Scientist: How can a small helical protein cover exposed hydrophobic side chains when lysines and arginines crowd around them? That is the problem at this site on the ribonuclease P protein component from Verrucomicrobiota.

The target sequence is: MSACADLDFPRARRLTRPAEFVRVKRDGRTEKGRLLTLGALVVADSLRFRAGFVTSKRVGGAVVRNRIRRQLREIVRRHQGELRDGVWLVVVARPAAARVGLGALEDEWLRLATRASILAARWPD

The starting minibinder, of 63 residues, is: EEEEEEEEEERLRRELAEFWEFMQDMLDNMDADGDPEWMREFRRAFWKVYRRMRRELAALEAQ

Co-folded model of the target and the binder:
Amino acid sequence: MSACADLDFPRARRLTRPAEFVRVKRDGRTEKGRLLTLGALVVADSLRFRAGFVTSKRVGGAVVRNRIRRQLREIVRRHQGELRDGVWLVVVARPAAARVGLGALEDEWLRLATRASILAARWPD
Amino acid sequence: EEEEEEEEEERLRRELAEFWEFMQDMLDNMDADGDPEWMREFRRAFWKVYRRMRRELAALEAQ
Repeated sequence: MSACADLDFPRARRLTRPAEFVRVKRDGRTEKGRLLTLGALVVADSLRFRAGFVTSKRVGGAVVRNRIRRQLREIVRRHQGELRDGVWLVVVARPAAARVGLGALEDEWLRLATRASILAARWPD
Repeated sequence: EEEEEEEEEERLRRELAEFWEFMQDMLDNMDADGDPEWMREFRRAFWKVYRRMRRELAALEAQ
């Protein structure tokens, strides 16, 4: 059993404090789609990006909500090299997210992230 | 102009409602794994901002 590491978003990259979530919603940009709402706040040039994930009970039961949170963490992890530094994001799953697969969630996340201007140019090195 | 003030007031009312909805989503999200202290801290932070937004709206309504 070796799969658990891919399911965990590093703690250094997680928004954990209540005031952080409130601050992103109050002061940040909000981009809204059919599947997701993305809040984004630029906090400081030198800070690493951080993310939080929200699934309300309207999305489904605990199993469904945990699945969606896992999928959203994977999407952000896949694209973390493309995120600019100093961004705090809050990703909210809307009820329709429960009826789609990873690909659709990823497509919408990329659209919203582009509209929020939080993607940096890639540096392949 | 009065039309511009009404548009700004309407926008702030909408933002306030969206902020309230966000708070409900956050409380729902934390139900299963909720830390009571985390939840209290969230409510304090939310109400501080919410009251400030309401004061801003009241100031616009008084213009």

Colleague: Nothing here is measured in a lab, so every structure and outcome is a computed prediction. The binder's first helix lays Phe22 and Met26 against target Phe21, while Asn29 hydrogen-bonds to target Thr55 and Arg69. Its second helix sets Trp38 and Phe42 around target Pro18.

Scientist: Assess whether the binder changes Glu15Arg and Ala45Leu damage binding.

Colleague: They don't; predicted binding improves, and both are kept. Arg15 grazes target Arg26, where Glu15 has no steady partner. Leu45 reaches target Pro18 and Ala19 instead of Val22, perhaps burying more nonpolar surface, though neither change is tested alone.

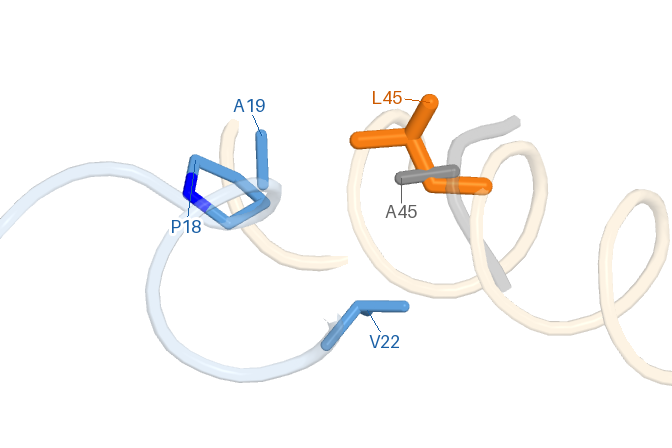
Ala45Leu beside target Pro18, Ala19 and Val22, with the old side chain gray, the new one orange and target residues blue. Here and below, any dashes link polar atoms that lie close in one sampled model; a bond that most other predictions lack is treated as absent in the text.

Scientist: Can you tell me whether Trp38Ser with Leu45Ala damages the interface?

Colleague: Yes, binding likely suffers badly against the best design so far, and no reliable pose emerges. Trp38 covers target Thr16 through Pro18 and Phe21, and Leu45 also meets Pro18, so shrinking both plausibly uncovers that patch.

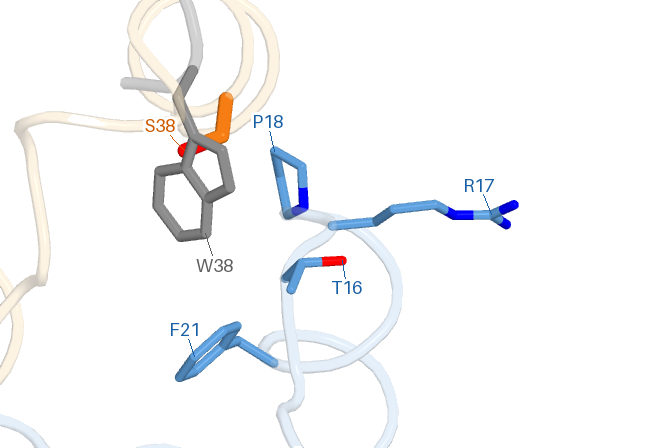
Trp38Ser, laid onto the earlier pose, near target Thr16, Arg17, Pro18 and Phe21.

Scientist: Does Asn29Ala with Trp38Gln help or hurt?

Colleague: It hurts in the prediction, and the candidate's placement is uncertain. Alanine cannot make Asn29's side-chain hydrogen bonds to target Thr55 and Arg69, and glutamine lacks tryptophan's broad ring. Either loss could matter.

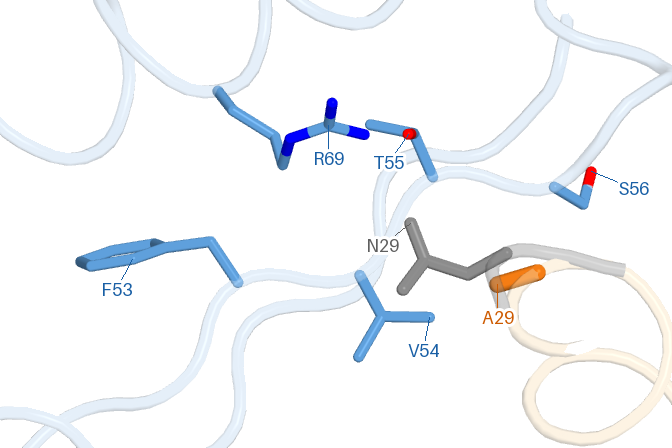
Asn29Ala near target Val54, Thr55 and Arg69.

Scientist: True or false: Phe22His with Trp38Ser would boost affinity.

Colleague: False; predicted affinity drops sharply, leaving no trustworthy pose. Both original rings lie against target Phe21, so more polar replacements may loosen both helices at once.

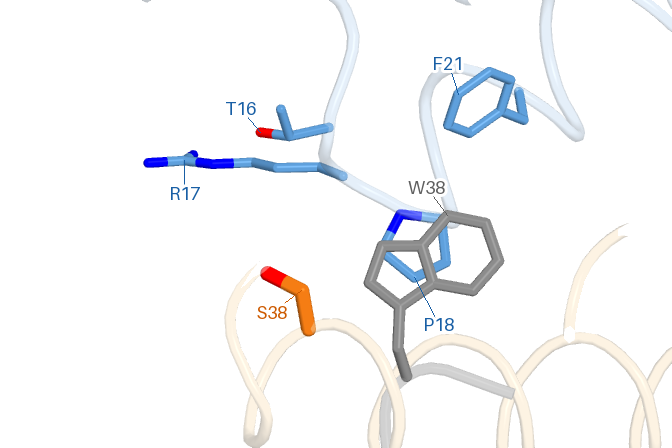
Trp38Ser beside target Thr16, Arg17, Pro18 and Phe21.

Scientist: Assess whether Asn29Met damages binding.

Colleague: It doesn't; computed binding improves, and Met29 carries forward. It gives up the hydrogen bonds to target Thr55 and Arg69 but still rests on Val54 and Thr55. A flexible nonpolar chain may cost less to take out of water than an amide.

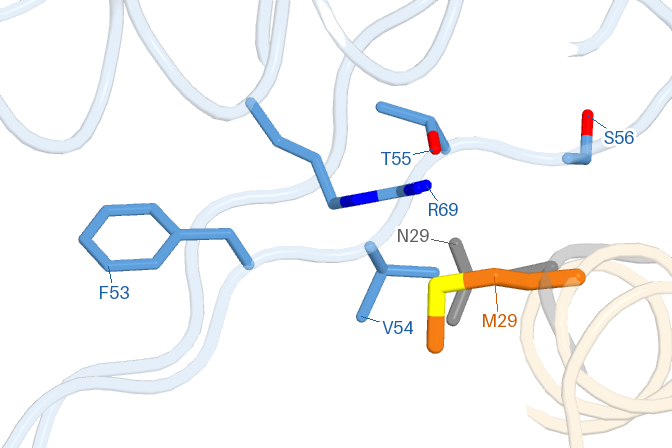
Asn29Met beside target Val54, Thr55 and Arg69.

Scientist: Would Glu41Trp with Val49Ala damage the interface?

Colleague: Yes, binding likely suffers greatly. In the second helix, Glu41 lies against target Pro18 and Val49 against target Arg26. With the new pose unresolved, crowding at one and lost packing at the other are only guesses.

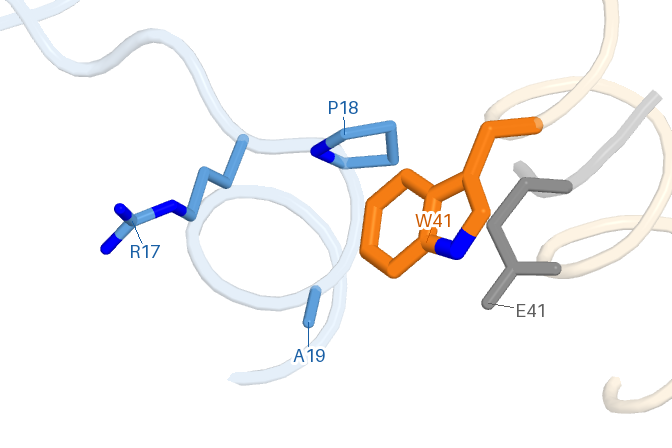
Glu41Trp near target Arg17, Pro18 and Ala19.

Scientist: Do Arg15Trp, Asp25Glu and Met29Asn together help or hurt?

Colleague: They hurt predicted binding. Trp15 leans on target Arg26 without arginine's hydrogen bond to its backbone, and Glu25 stays on target Val92 but loses the salt bridge to Arg58. Asn29 regains a hydrogen bond to the target Thr55 backbone, yet undoes a favorable change.

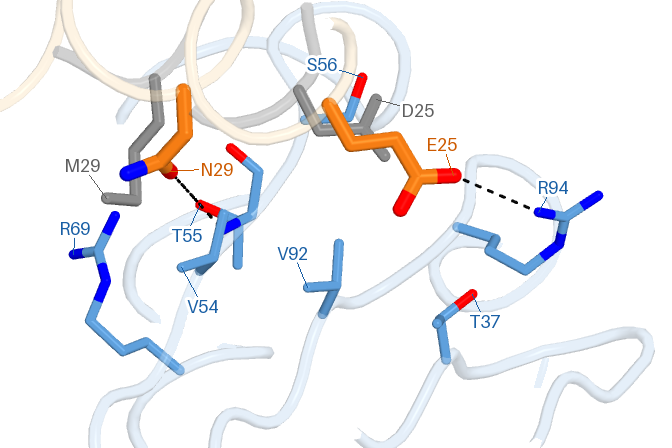
Met29Asn and Asp25Glu near target Val54, Thr55 and Val92.

Scientist: True or false: Asp25Tyr would raise affinity.

Colleague: False; modelled affinity goes down. Tyr25 still meets target Val92 but cannot form the salt bridge to Arg58. Binder Phe22 leaves target Phe21 and binder Met23 finds target Lys25, suggesting that the bulky ring shifts the helix.

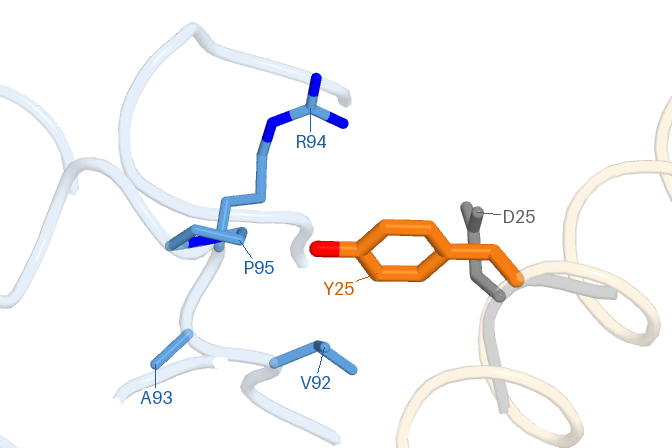
Asp25Tyr near target Val92 and Arg94, with the old binder laid onto the new pose.

Scientist: Assess whether Asp28Glu, Ala32Val and Leu45Phe damage binding.

Colleague: They do; predicted binding suffers severely. Beforehand, Asp28 meets target Ser56, Ala32 skims target Lys57 and Arg65, and Leu45 covers target Pro18 and Ala19. All three grow, so crowding is possible, but there is no dependable pose to show it.

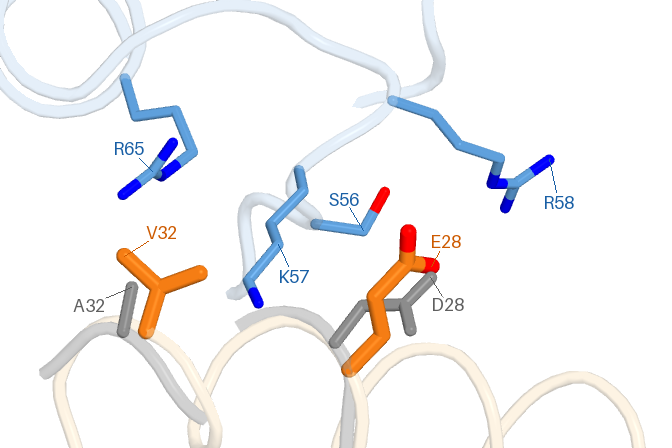
Asp28Glu and Ala32Val, laid onto the earlier pose, near target Ser56, Lys57 and Arg65.

Scientist: Could you tell me whether Phe22Trp with Trp38Leu harms the interface?

Colleague: Yes, binding likely suffers. Trp22 adds packing on target Val24 and Gly39, and trades packing on Phe21 for a hydrogen bond to its backbone. Leu38 keeps only target Pro18, losing Arg17, Phe21 and a hydrogen bond to the Thr16 backbone. The gains apparently fail to cover the losses.

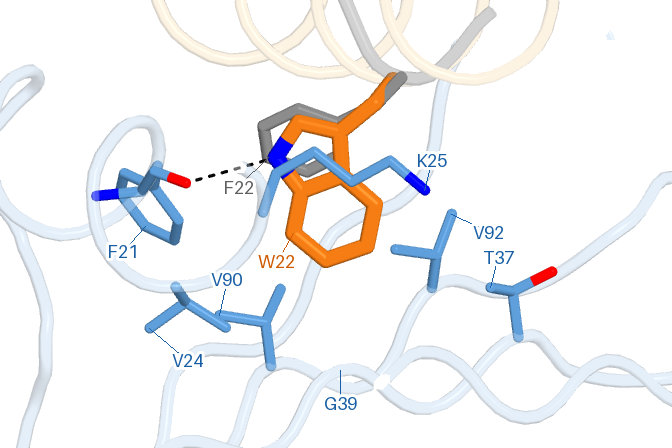
Phe22Trp among target Phe21, Val24, Lys25, Val90 and Val92.

Scientist: Does Phe22Tyr with Asp25Asn help or hurt?

Colleague: It hurts predicted binding greatly, and the binder cannot be placed reliably. Tyrosine may push a hydroxyl into the nonpolar patch of target Phe21, Val90 and Val92, while asparagine removes the charge facing target Arg58. Their effects cannot be separated.

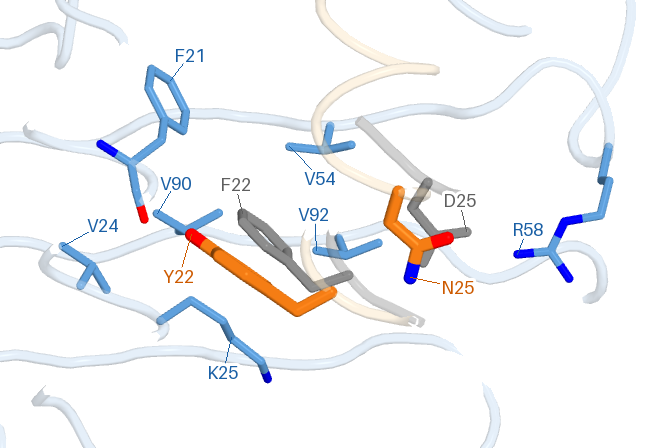
Phe22Tyr and Asp25Asn, laid onto the earlier pose, near target Phe21, Arg58, Val90 and Val92.

Scientist: True or false: Met29Ile with Ala32Tyr would boost affinity.

Colleague: False; expected affinity falls steeply. Ile29 keeps target Val54 but loses Thr55, Tyr32 finds no steady partner, and binder Asp25 loses its salt bridge. Branched isoleucine may lack methionine's reach, although the tyrosine could share the blame.

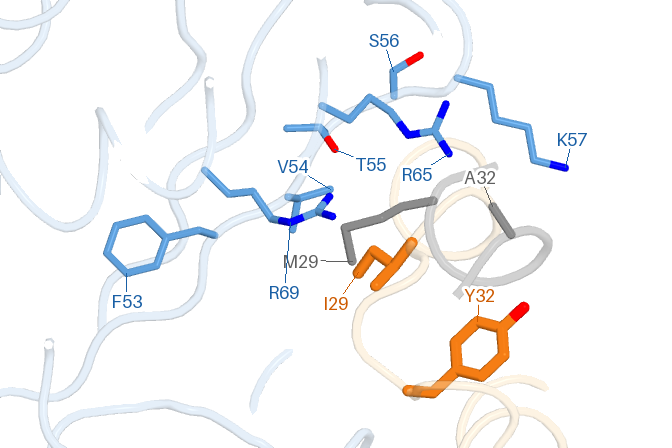
Met29Ile and Ala32Tyr near target Val54, Thr55, Lys57 and Arg65.

Scientist: Assess whether Glu18Gln with Phe42Trp damages binding.

Colleague: It does; computed binding is far worse, with no credible pose. Glu18 only brushes target Lys25 and Lys32, whereas Phe42 sits on target Pro18 and Val22. A larger ring may fit poorly there, and the lost charge may also count.

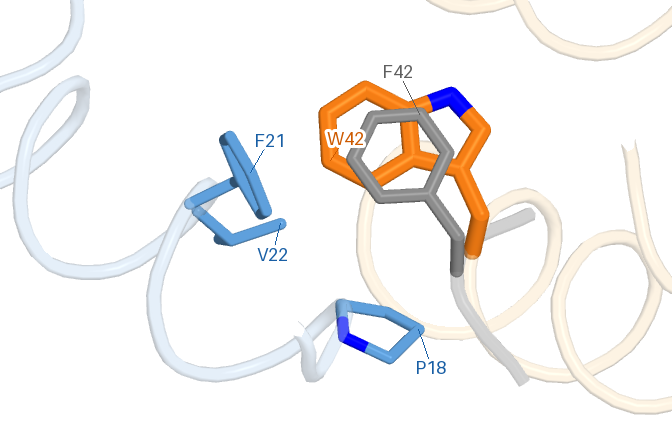
Phe42Trp beside target Pro18, Phe21 and Val22.

Scientist: Would Glu1Asn, Arg15Lys and Asp25Val damage the interface?

Colleague: No, they likely benefit binding, and all three stay. Arg15 hydrogen-bonds to the backbone of target Arg26 alone, while Lys15 also reaches those of Lys25 and Gly28, plausibly capping the end of that target helix. Val25 gives up the salt bridge and lightly meets target Val54, Ser56 and Val92, so that bridge seems dispensable. Binder position 1 has no steady contact either way.

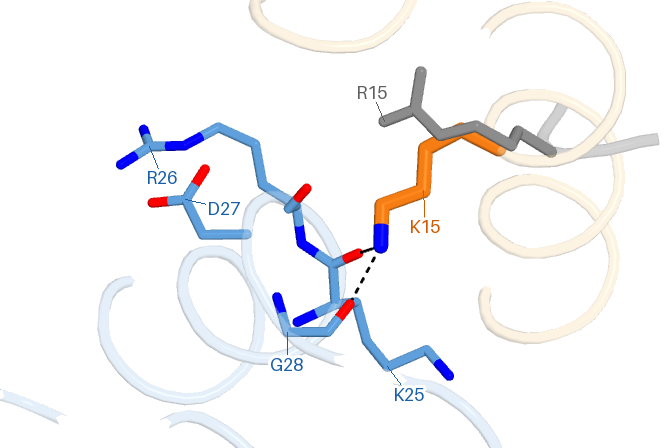
Arg15Lys beside target Lys25, Arg26, Asp27 and Gly28.

Scientist: Does Phe22Gln help or hurt?

Colleague: It hurts modelled binding. Gln22 hydrogen-bonds to target Lys25 and meets Thr30, but abandons Phe21, Val90 and Val92. Binder Lys15 also loses its bonds to target Lys25 and Gly28. A polar contact seems a poor substitute for covering this patch.

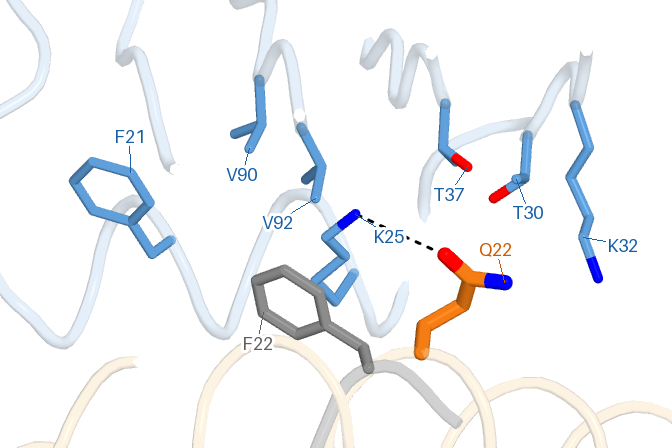
Phe22Gln among target Phe21, Lys25, Thr30, Val90 and Val92.

Scientist: True or false: Asp33Glu with Phe42Val would increase affinity.

Colleague: False; predicted affinity plunges, and the pose is uncertain. Asp33 pairs with target Arg65 and Arg69, and Phe42 covers target Pro18 and Val22. Glutamate keeps the charge while valine sheds much surface, so I suspect the valine more.

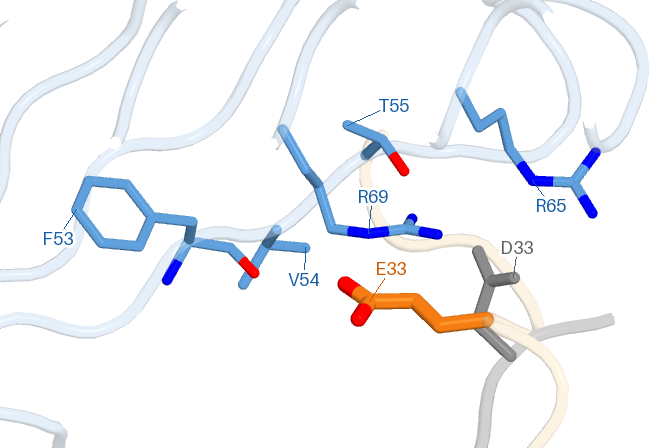
Asp33Glu near target Thr55, Arg65 and Arg69.

Scientist: Assess whether Glu18Asp with Ala32Glu damages binding.

Colleague: It doesn't; predicted binding improves, making this the best design so far. Where Glu18 just grazes target Thr30, Asp18 hydrogen-bonds to it and forms a salt bridge with Lys25, so the shorter acid may be better placed. Glu32 touches target Lys57 less than alanine does, while binder Asp31 gains a salt bridge to it.

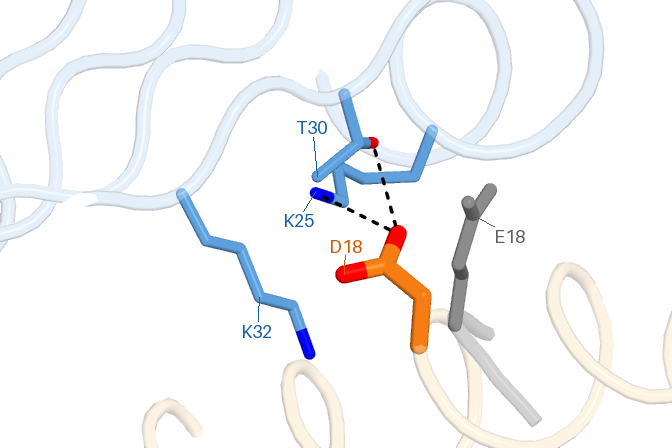
Glu18Asp beside target Lys25, Thr30 and Lys32.

Scientist: Can you say whether Met30Tyr, Glu32Ala and Trp38Asn damage the interface?

Colleague: No, they likely benefit binding, and all are kept. Asn38 retains only target Pro18, but Tyr30, unlike methionine, brushes target Pro18 and Phe21. Ala32 settles on target Lys57, binder Met26 regains target Phe21, and binder Asp33 regains target Arg69, although binder Asp18 loses its new bonds. Tyrosine may partly fill the space tryptophan leaves, but the contacts don't fully explain the gain.

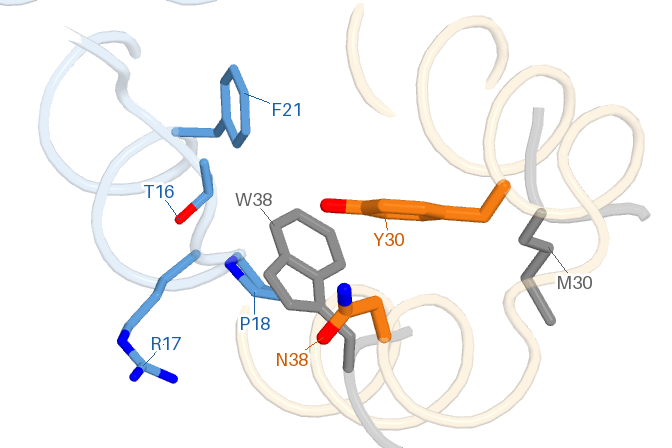
Trp38Asn and Met30Tyr near target Thr16, Arg17, Pro18 and Phe21.

Scientist: Does Glu8Gln with Asp33Glu help or hurt?

Colleague: Neither; predicted binding stays about level, so the changes aren't adopted. Binder position 8 makes no steady contact, and Glu33 keeps the salt bridge to target Arg69 while losing Arg65. That tolerance points toward Phe42Val as the cause of the earlier drop.

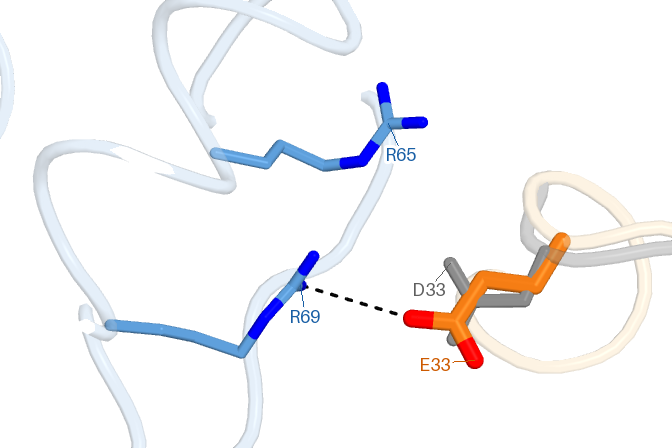
Asp33Glu beside target Arg65 and Arg69.

Scientist: Which design comes out best overall?

Colleague: The candidate that adds Tyr30 and Asn38, which has a confidently modelled interface and is predicted to bind far better than the start. Altogether it carries Glu1Asn, Glu15Lys, Glu18Asp, Asp25Val, Asn29Met, Met30Tyr, Trp38Asn and Ala45Leu.

Its sequence is: NEEEEEEEEERLRRKLADFWEFMQVMLDMYDADGDPENMREFRRLFWKVYRRMRRELAALEAQ

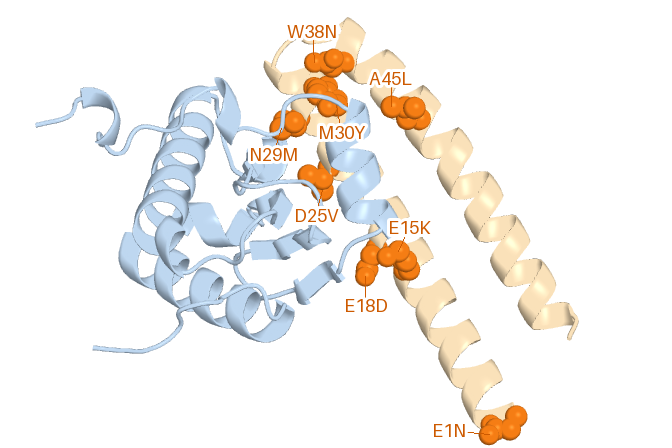
The final complex, with the target pale blue, the binder pale orange and side chains that differ from the start as orange spheres.

Scientist: So what does this target want from a binder?

Colleague: The predictions favor a closely fitted nonpolar center. Single changes support binder Phe22 on target Phe21, Val90 and Val92, and binder Met29 on target Val54 and Thr55. Binder Met26 lies between them, while Phe42 and Leu45 cover the target helix around Pro18.

At the rim, they favor binder Lys15 against the target backbone, and acids facing positive charges: Asp18 and Glu21 at target Lys32, Asp31 at target Lys57, and Asp33 at target Arg65 and Arg69. That evidence comes from grouped changes and modelled contacts, so it is less direct.

They argue against polar or larger replacements for binder Phe22, tyrosine at 25 and, more tentatively, resizing Phe42 or Leu45. Replacing binder Trp38 fares well only in the candidate that also brings Tyr30 and restores Ala32. Hydrogen bonds and salt bridges need not all be preserved, since designs with nonpolar side chains at binder positions 25 and 29 give some up and are predicted to bind better.